Client: A tyrosine on a strand, beside a small alanine and glycine, marks the site on my target, hydroxymethylbilane synthase from Pentapetalae. The binder is a nanobody.

Target sequence: MNYGKLPSFINHEETRLAIACERAFLEKLNGSCRTPIAGYACKDKDGNCMFKGLVASPDGTRVLETSRKGSYDFEDMVSMGRDAGEKLLSRAGPGFFDS

Starting binder: QVQLVESGGGVVQAGGSLRLSCAASGSSFIIRAMAWYRQAPGNVRRLVAAINVVNGKTNYEDSVRGRFTISRDNAENTVSLQMNSLKPEDTAIYYCNVIYYTLYGRPLAQSWGQGTQVTVSS

A model of the two together, with the target as the first chain:
């Protein structure tokens, strides 16, 4: 257990939606990407969703990143994750994953 | 700030096995992906194996598939690489890598270990 890692209380619905966004991002990339992929969705100070997505190159020296902002609700967040994944896949093209 | 400590490297005869371990430490962080890379002399560093924390999927370089197994322990923030049927071509410095975020809304970041040497003699 990592004591410094968890907040004292967790909003279950907020977390469920964040994970849904992150999974949507991963689903867009999993079929085409063998390198490390990560997404992170959180609620900002205005109550909106902020999302960051990252894909690493095969040698780890390069990353592609994108960010999105939108409403903190299921439909917008799933769409946001998908759109971010599509964006990174488009930017990567076939050459990014060949080393 | 996530700090990574690798262990388990060393010298082994061809056909042997080694288990690498990497422990992540720091305050207020959440790991999203973990990986092992390696760099042989005169070559570029390249991915050996990766595991995604969110969906559990693993990926392997073709030359190690079936011989190496990446695994993680969520409670310990540790990633391991079991390396079986080692070949001289596996000789390299092995680096641990994580992609993480902090609980205060920081962007995704990477951390790298210092590397551990694996030498496979014939």
């Amino acid at each position: 257990m990592n004591y410094g890692k968890l907040p004292s209380f967790i909003n279950h619905e907020e977390t469920r939606l964040a994970i849904a966004c992150e999974r949507a991002f991963l689903e867009k990339l999993n079929g085409s990407c063998r390198t490390p992929i990560a997404g992170y969705a959180c609620k900002d100070k205005d109550g909106n969703c902020m999302f960051k997505g990252l894909v690493a190159s095969p040698d780890g020296t390069r990353v592609l990143e994108t960010s999105r902002k939108g409403s903190y609700d299921f439909e917008d967040m799933v769409s946001m994750g998908r759109d971010a994944g599509e964006k990174l896949l488009s930017r990567a093209g076939p050459g990014f994953f060949d080393s | 700030q996530v700090q990574l400590v690798e262990s388990g490297g060393g010298v082994v005869q061809a056909g042997g096995s080694l288990r690498l371990s990497c422990a992540a430490s720091g305050s207020s962080f959440i790991i999203r992906a973990m990986a092992w890379y390696r760099q042989a002399p005169g070559n570029v560093r390249r991915l050996v194996a990766a595991i995604n924390v969110v969906n559990g999927k693993t990926n392997y370089e073709d030359s190690v598939r079936g011989r190496f197994t990446i695994s993680r322990d969520n409670a310990e923030n540790t990633v391991s690489l079991q390396m079986n049927s080692l070949k001289p071509e596996d000789t390299a410095i092995y680096y641990c890598n994580v992609i993480y975020y902090t609980l205060y809304g920081r962007p995704l970041a990477q951390s790298w270990g210092q590397g551990t040497q694996v030498t496979v003699s014939s």

How do they meet?

Consultant: The structures and outcomes here all come from computation, with nothing measured at the bench. Numbering runs sequentially along each chain rather than by an antibody scheme. The tyrosine is target Y40, and the binder's CDR3 lies on the strands around it. CDR1 reaches the target's helix at E22, CDR2 meets it around L26, and the framework rests against target loops. Each trial swaps binder residues in the incumbent, the best design so far.

Client: Is G105R, in CDR3, an upgrade?

Consultant: Yes, a predicted upgrade, so it becomes the incumbent. Neither glycine nor arginine holds a steady target contact. Next door, binder R106 settles onto target Y40 and C42, while binder P107 leaves target K52. Replacing a flexible glycine may reshape the loop.

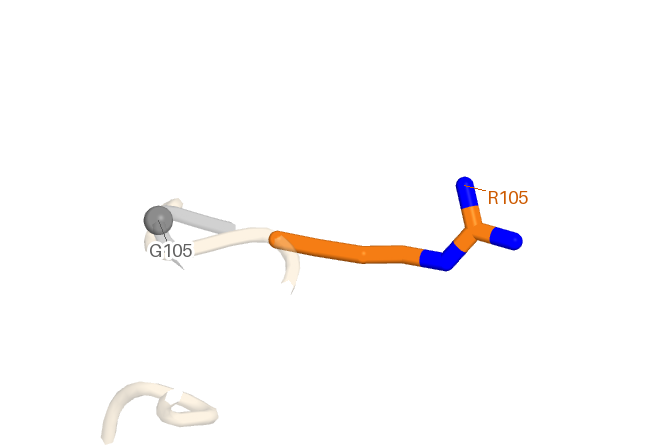
G105R, with the old binder laid onto the new pose and no target residue near enough to draw; close-ups show old side chains gray, new ones orange and target residues blue. The close-ups each come from a single predicted structure, whose polar contacts are dashed; the description keeps to bonds found in a majority of the models.

Client: My colleague thinks the Y101W variant binds more poorly than the incumbent. Is that true?

Consultant: The predictions side with your colleague, by a wide margin. Both rings lie against target Y40, but with tryptophan in CDR3, binder R106 and L108 lose that tyrosine while binder I30 and R32 gain it. The larger ring may fit awkwardly, though these exchanges alone don't explain the drop.

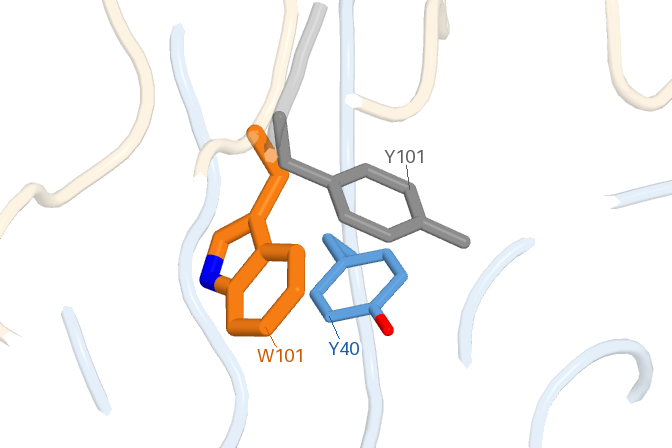
Y101W beside target Y40.

Client: If we introduced A33M and R106K, should we expect the binder to improve?

Consultant: No, expect a steep decline. Binder A33 in CDR1 only grazes target I37, and R106 in CDR3 covers target Y40 and C42. The variant has no reliable placement on the target. Methionine might crowd a tight spot, but either swap could be responsible.

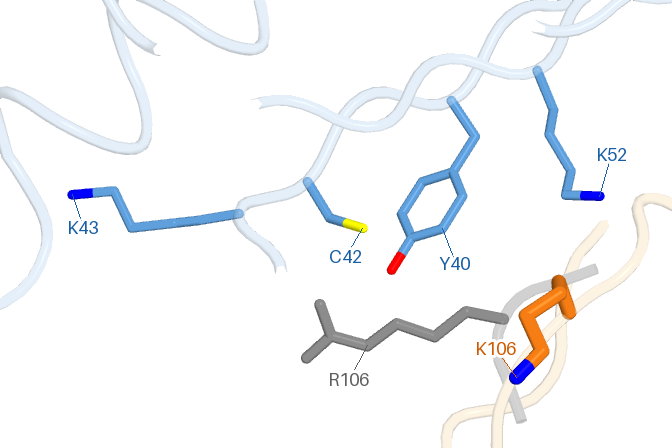
R106K with target Y40, C42, K43 and K52.

Client: Suppose N55D and T102D were introduced. What would happen to binding?

Consultant: It is predicted to improve, and both swaps join the incumbent. In CDR2, D55 keeps the asparagine's contact with target L26 and adds a hydrogen bond to target N30, whose amide suits a carboxylate partner. Position 102 in CDR3 has no lasting contact either way. Binder I30 and R32 also take over target Y40 from R106 and L108, much as with Y101W, so that exchange is no guide to outcome. The new bond may help, but neither swap is isolated.

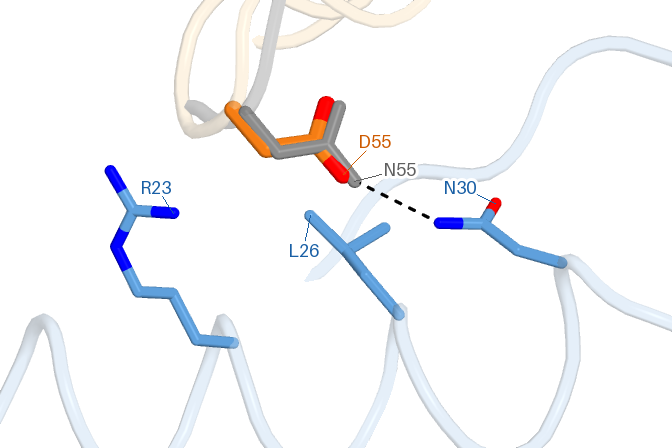
N55D with target R23, L26 and N30.

Client: Were the binder to carry D55E and L108Q, how would it fare against the incumbent?

Consultant: Far worse, in the model. E55 trades target L26 and N30 for a salt bridge with target R23. In CDR3, L108 lies across target A38, K52, G53 and L54, whereas glutamine finds no stable hold. Binder Y60 also loses its backbone hydrogen bond to target R34. The salt bridge apparently cannot offset the losses.

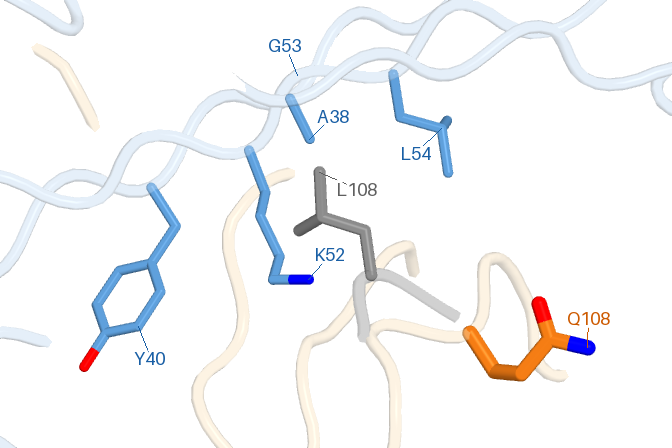
L108Q with target A38, Y40, K52, G53 and L54.

Client: Is D55Q an upgrade?

Consultant: No, a large predicted downgrade. Glutamine still touches target L26, still hydrogen-bonds to target N30, and adds contact with target R23, so the contacts don't account for it. I infer that aspartate's shorter reach, its charge, or both suit this stretch of helix.

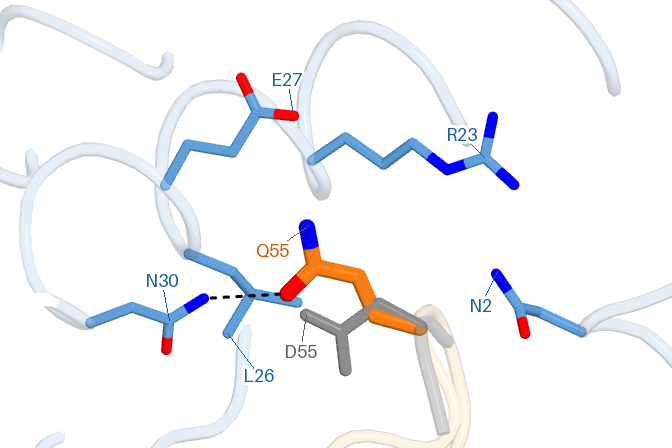
D55Q with target N2, R23, L26, E27 and N30.

Client: Is my colleague right that L108Q alone binds more poorly than the incumbent?

Consultant: Yes, it is predicted to bind much more poorly. Of the leucine's contacts, glutamine retains only target L54, and binder D55 slips off target L26. In this loop, the polar amide seems a poor substitute on a largely nonpolar patch. This swap could therefore explain the earlier decline without D55E.

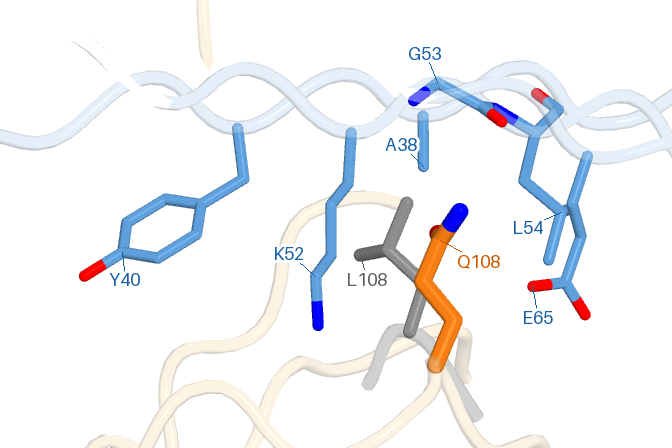
L108Q with target A38, Y40, K52, G53, L54 and E65.

Client: If we introduced I99A, should we expect improvement?

Consultant: No, expect a sharp decline. Binder I99, in CDR3, rests on target P36, A38 and L54, and with alanine the model finds no convincing binding arrangement. A methyl group is probably too small to cover that hydrophobic surface.

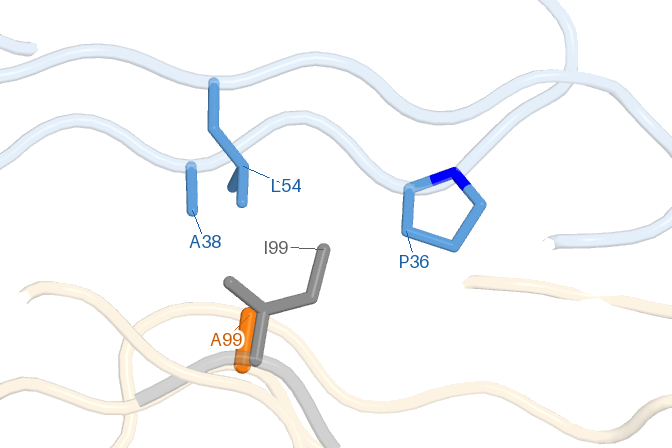
I99A with target P36, A38 and L54.

Client: Suppose we made L103P and P107A. What would happen?

Consultant: Predicted binding improves, and this pair is carried forward. Binder L103 only brushes target Y40, proline there has no steady contact, and position 107 has none before or after. The contacts offer no explanation. Relocating a proline might favor a better CDR3 shape, but the swaps cannot be credited separately.

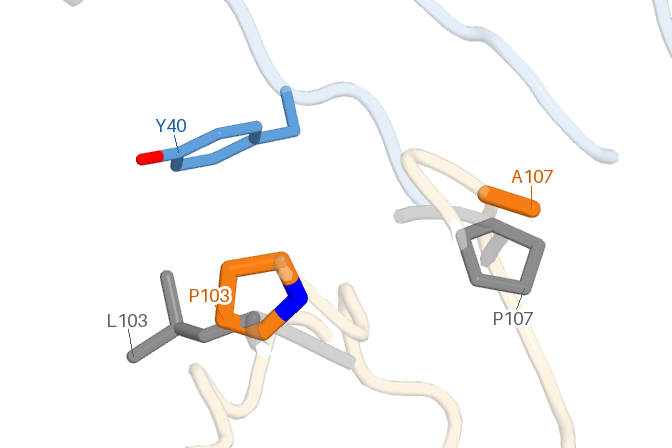
L103P and P107A with target Y40.

Client: Were the binder to carry R32E and I99A, how would it fare?

Consultant: Worse than the incumbent, by prediction. In CDR1, E32 keeps the arginine's contacts with target A38 and Y40, but the salt bridge to target E22 becomes a meeting of like charges. A99 scarcely reaches target A38, while framework Y37 and L47 gain target P36 and T35, respectively. Both swaps look unfavorable, yet the decline is milder than for I99A alone on the earlier incumbent.

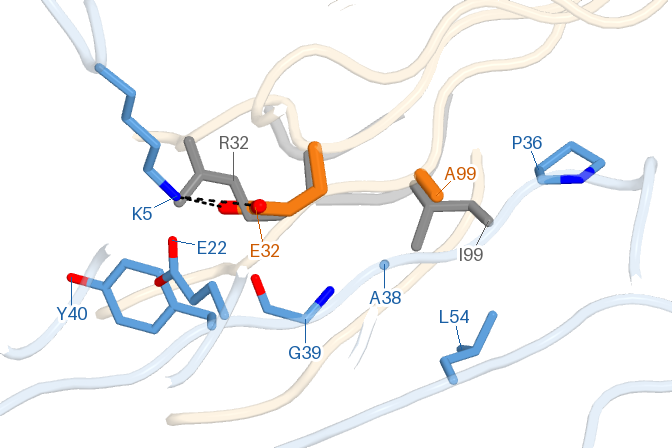
R32E and I99A with target K5, E22, P36, A38, G39, Y40 and L54.

Client: Is Y100F an upgrade?

Consultant: No, more of a sidegrade in the predictions, so the incumbent stays. Neither ring at this CDR3 position engages the target steadily, which may be why the hydroxyl is dispensable.

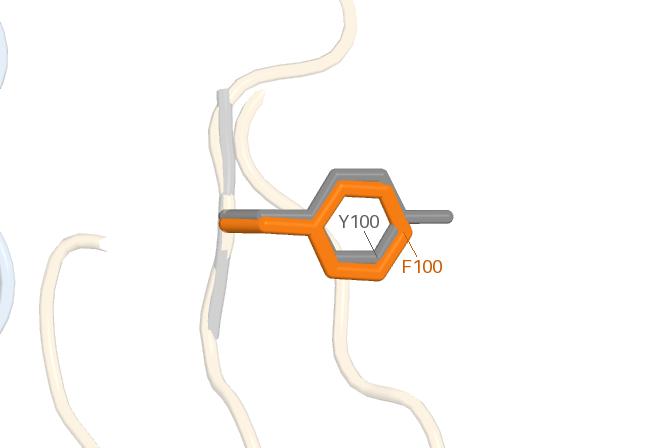
Y100F, with no target residue near enough to draw.

Client: My colleague thinks R32E with A35G binds more poorly than the incumbent. Is that so?

Consultant: Yes, far more poorly according to the model, which cannot place it with confidence. Binder R32 pairs with target E22, and A35, also in CDR1, lightly touches target P36. Charge repulsion and a backbone loosened by glycine could both contribute.

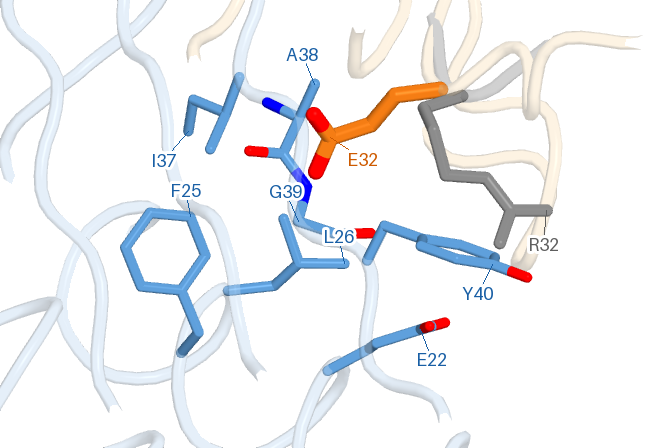
R32E, laid onto the earlier design's pose, with target E22, F25, L26, I37, A38, G39 and Y40.

Client: If we introduced D55R and N59D, should we expect the binder to improve?

Consultant: No, expect a large decline. R55 loses the aspartate's hydrogen bond and only skims target L26 and N30. Also in CDR2, D59 gives up the asparagine's contact with target R34, despite their opposite charges, and the binder shifts position. A long, positive side chain may be unwelcome near target R23, though the swaps are not separated.

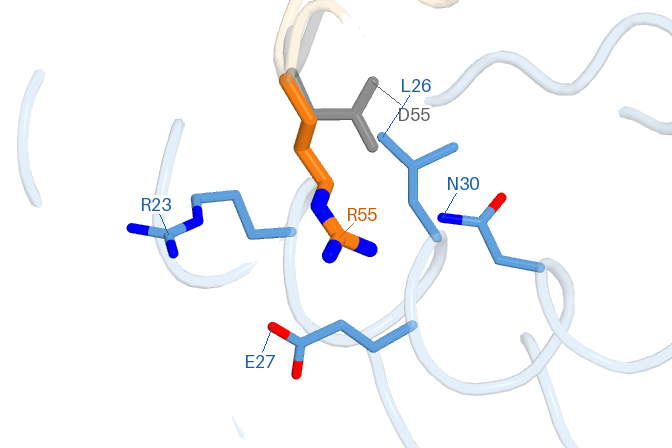
D55R with target R23, L26, E27 and N30.

Client: Suppose R32H and L108D were introduced. What would happen to binding?

Consultant: The model expects it to weaken greatly and gives no dependable pose. Histidine is shorter than arginine and mostly neutral, so it probably cannot preserve the salt bridge to target E22. Aspartate would put a charge where leucine covers target A38 and L54. Either could be costly.

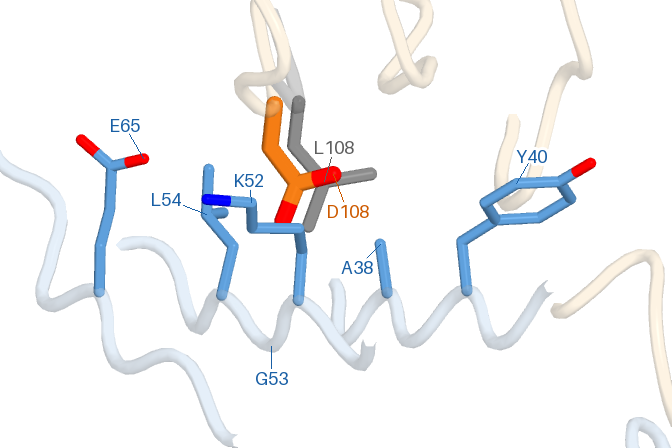
L108D, laid onto the earlier design's pose, with target A38, Y40, K52, G53, L54 and E65.

Client: Were the binder to carry N52I and Y101F, how would it compare?

Consultant: Its predicted binding is worse than the incumbent's. In CDR2, isoleucine keeps target L26 but cannot make the asparagine's hydrogen bond to the backbone of target I37, and binder D55 loses target L26 and N30. F101 preserves the tyrosine's contacts with target Y40 and M50. Binder R32 gains a bond to the backbone of target G39, and binder Y37 gains target P36. The losses cluster in CDR2, so I suspect N52I, without proof.

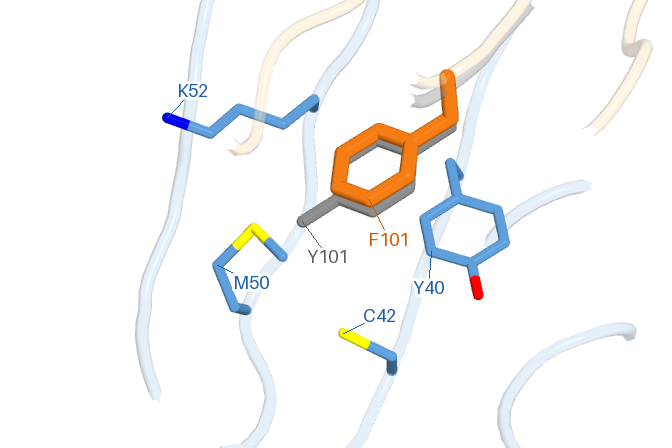
Y101F with target Y40, C42, M50 and K52.

Client: Is L108Q an upgrade on the present incumbent?

Consultant: No, a predicted sidegrade, and it is not kept. This time glutamine retains target A38, K52 and L54, losing G53, and hydrogen-bonds to the backbone of A38. Binder R32 also bonds to the backbone of target G39. The binder now carries L103P and P107A, which may let the amide find a partner, so the earlier penalty seems to depend on the surrounding loop.

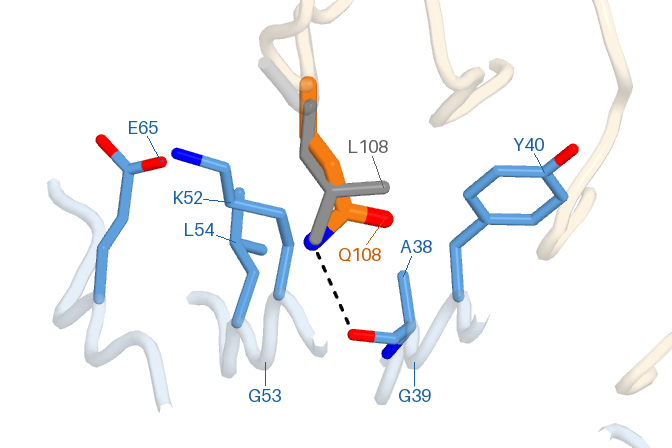
L108Q with target A38, G39, Y40, K52, G53, L54 and E65.

Client: Does Y104P with R106G bind more poorly than the incumbent, as my colleague thinks?

Consultant: No, predicted binding is comparable, and the incumbent stands. Position 104 has no steady contact with either residue, and arginine and glycine at 106 both just graze target K52. These CDR3 side chains appear to contribute little by now.

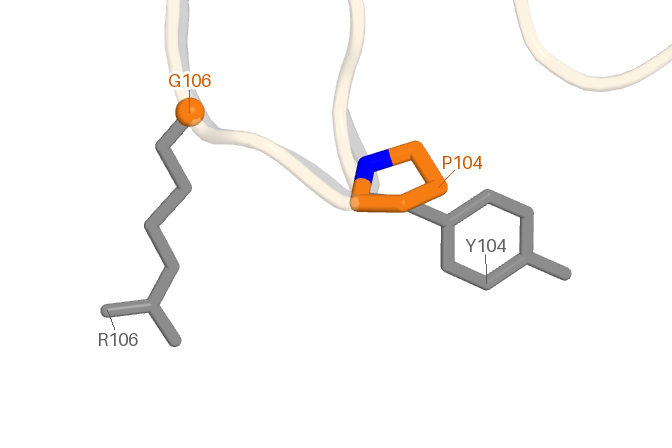
Y104P and R106G, with no target residue near enough to draw.

Client: If we introduced R32K and I99M, should we expect improvement?

Consultant: No, expect no meaningful change, so neither is adopted. Lysine keeps the salt bridge to target E22 and the contacts with A38 and Y40, adding a hydrogen bond to the backbone of target G39. Methionine covers the isoleucine's patch plus target I37 and A56, and binder Y37 gains target P36. Preserving charge and hydrophobic bulk seems sufficient, and the extra contacts bring no net gain.

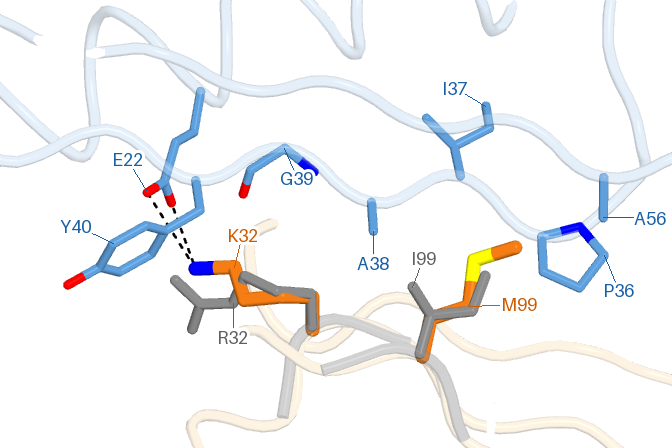
R32K and I99M with target E22, P36, I37, A38, G39, Y40 and A56.

Client: Which design is best overall?

Consultant: The one carrying N55D, T102D, L103P, G105R and P107A. It is predicted to bind far better than the start, with a confidently modelled interface. Of those changed residues, only D55 contacts the target steadily.

Final binder: QVQLVESGGGVVQAGGSLRLSCAASGSSFIIRAMAWYRQAPGNVRRLVAAINVVDGKTNYEDSVRGRFTISRDNAENTVSLQMNSLKPEDTAIYYCNVIYYDPYRRALAQSWGQGTQVTVSS

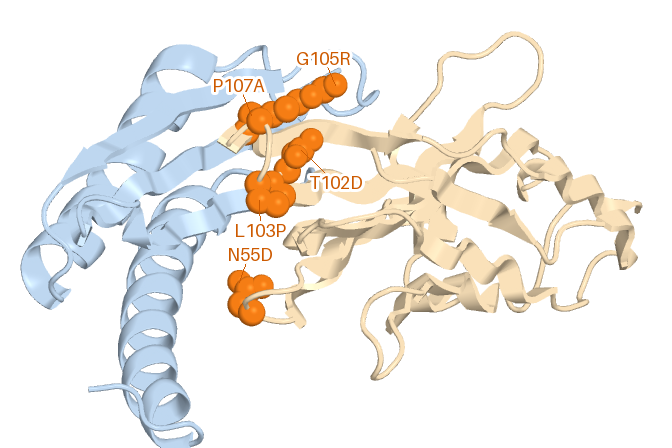
The final complex, target pale blue and binder pale orange, with side chains that differ from the start as orange spheres.

Client: What does this target want from a binder?

Consultant: On the strands, the predictions favor a sizable hydrophobic residue at binder 99, isoleucine or perhaps methionine, over target P36, A38 and L54. They favor leucine at binder 108, with glutamine tolerated in only one loop context, and tyrosine over tryptophan at binder 101 against target Y40 and M50.

Along the helix, they favor arginine or perhaps lysine at binder 32 facing target E22, and aspartate at binder 55 beside target L26 and N30. Binder N52, bonded to the backbone of target I37, looks worth keeping. Framework Y37, R45, L47 and W112 hold the target's loops, though no trial varies them. Binder positions 102 to 107 may matter mainly through loop shape.

The predictions argue against alanine at binder 99, tryptophan at 101 and glutamine at 55. On the weaker evidence of paired swaps, they also discourage acids at binder 32 or 108 and other long side chains at 55.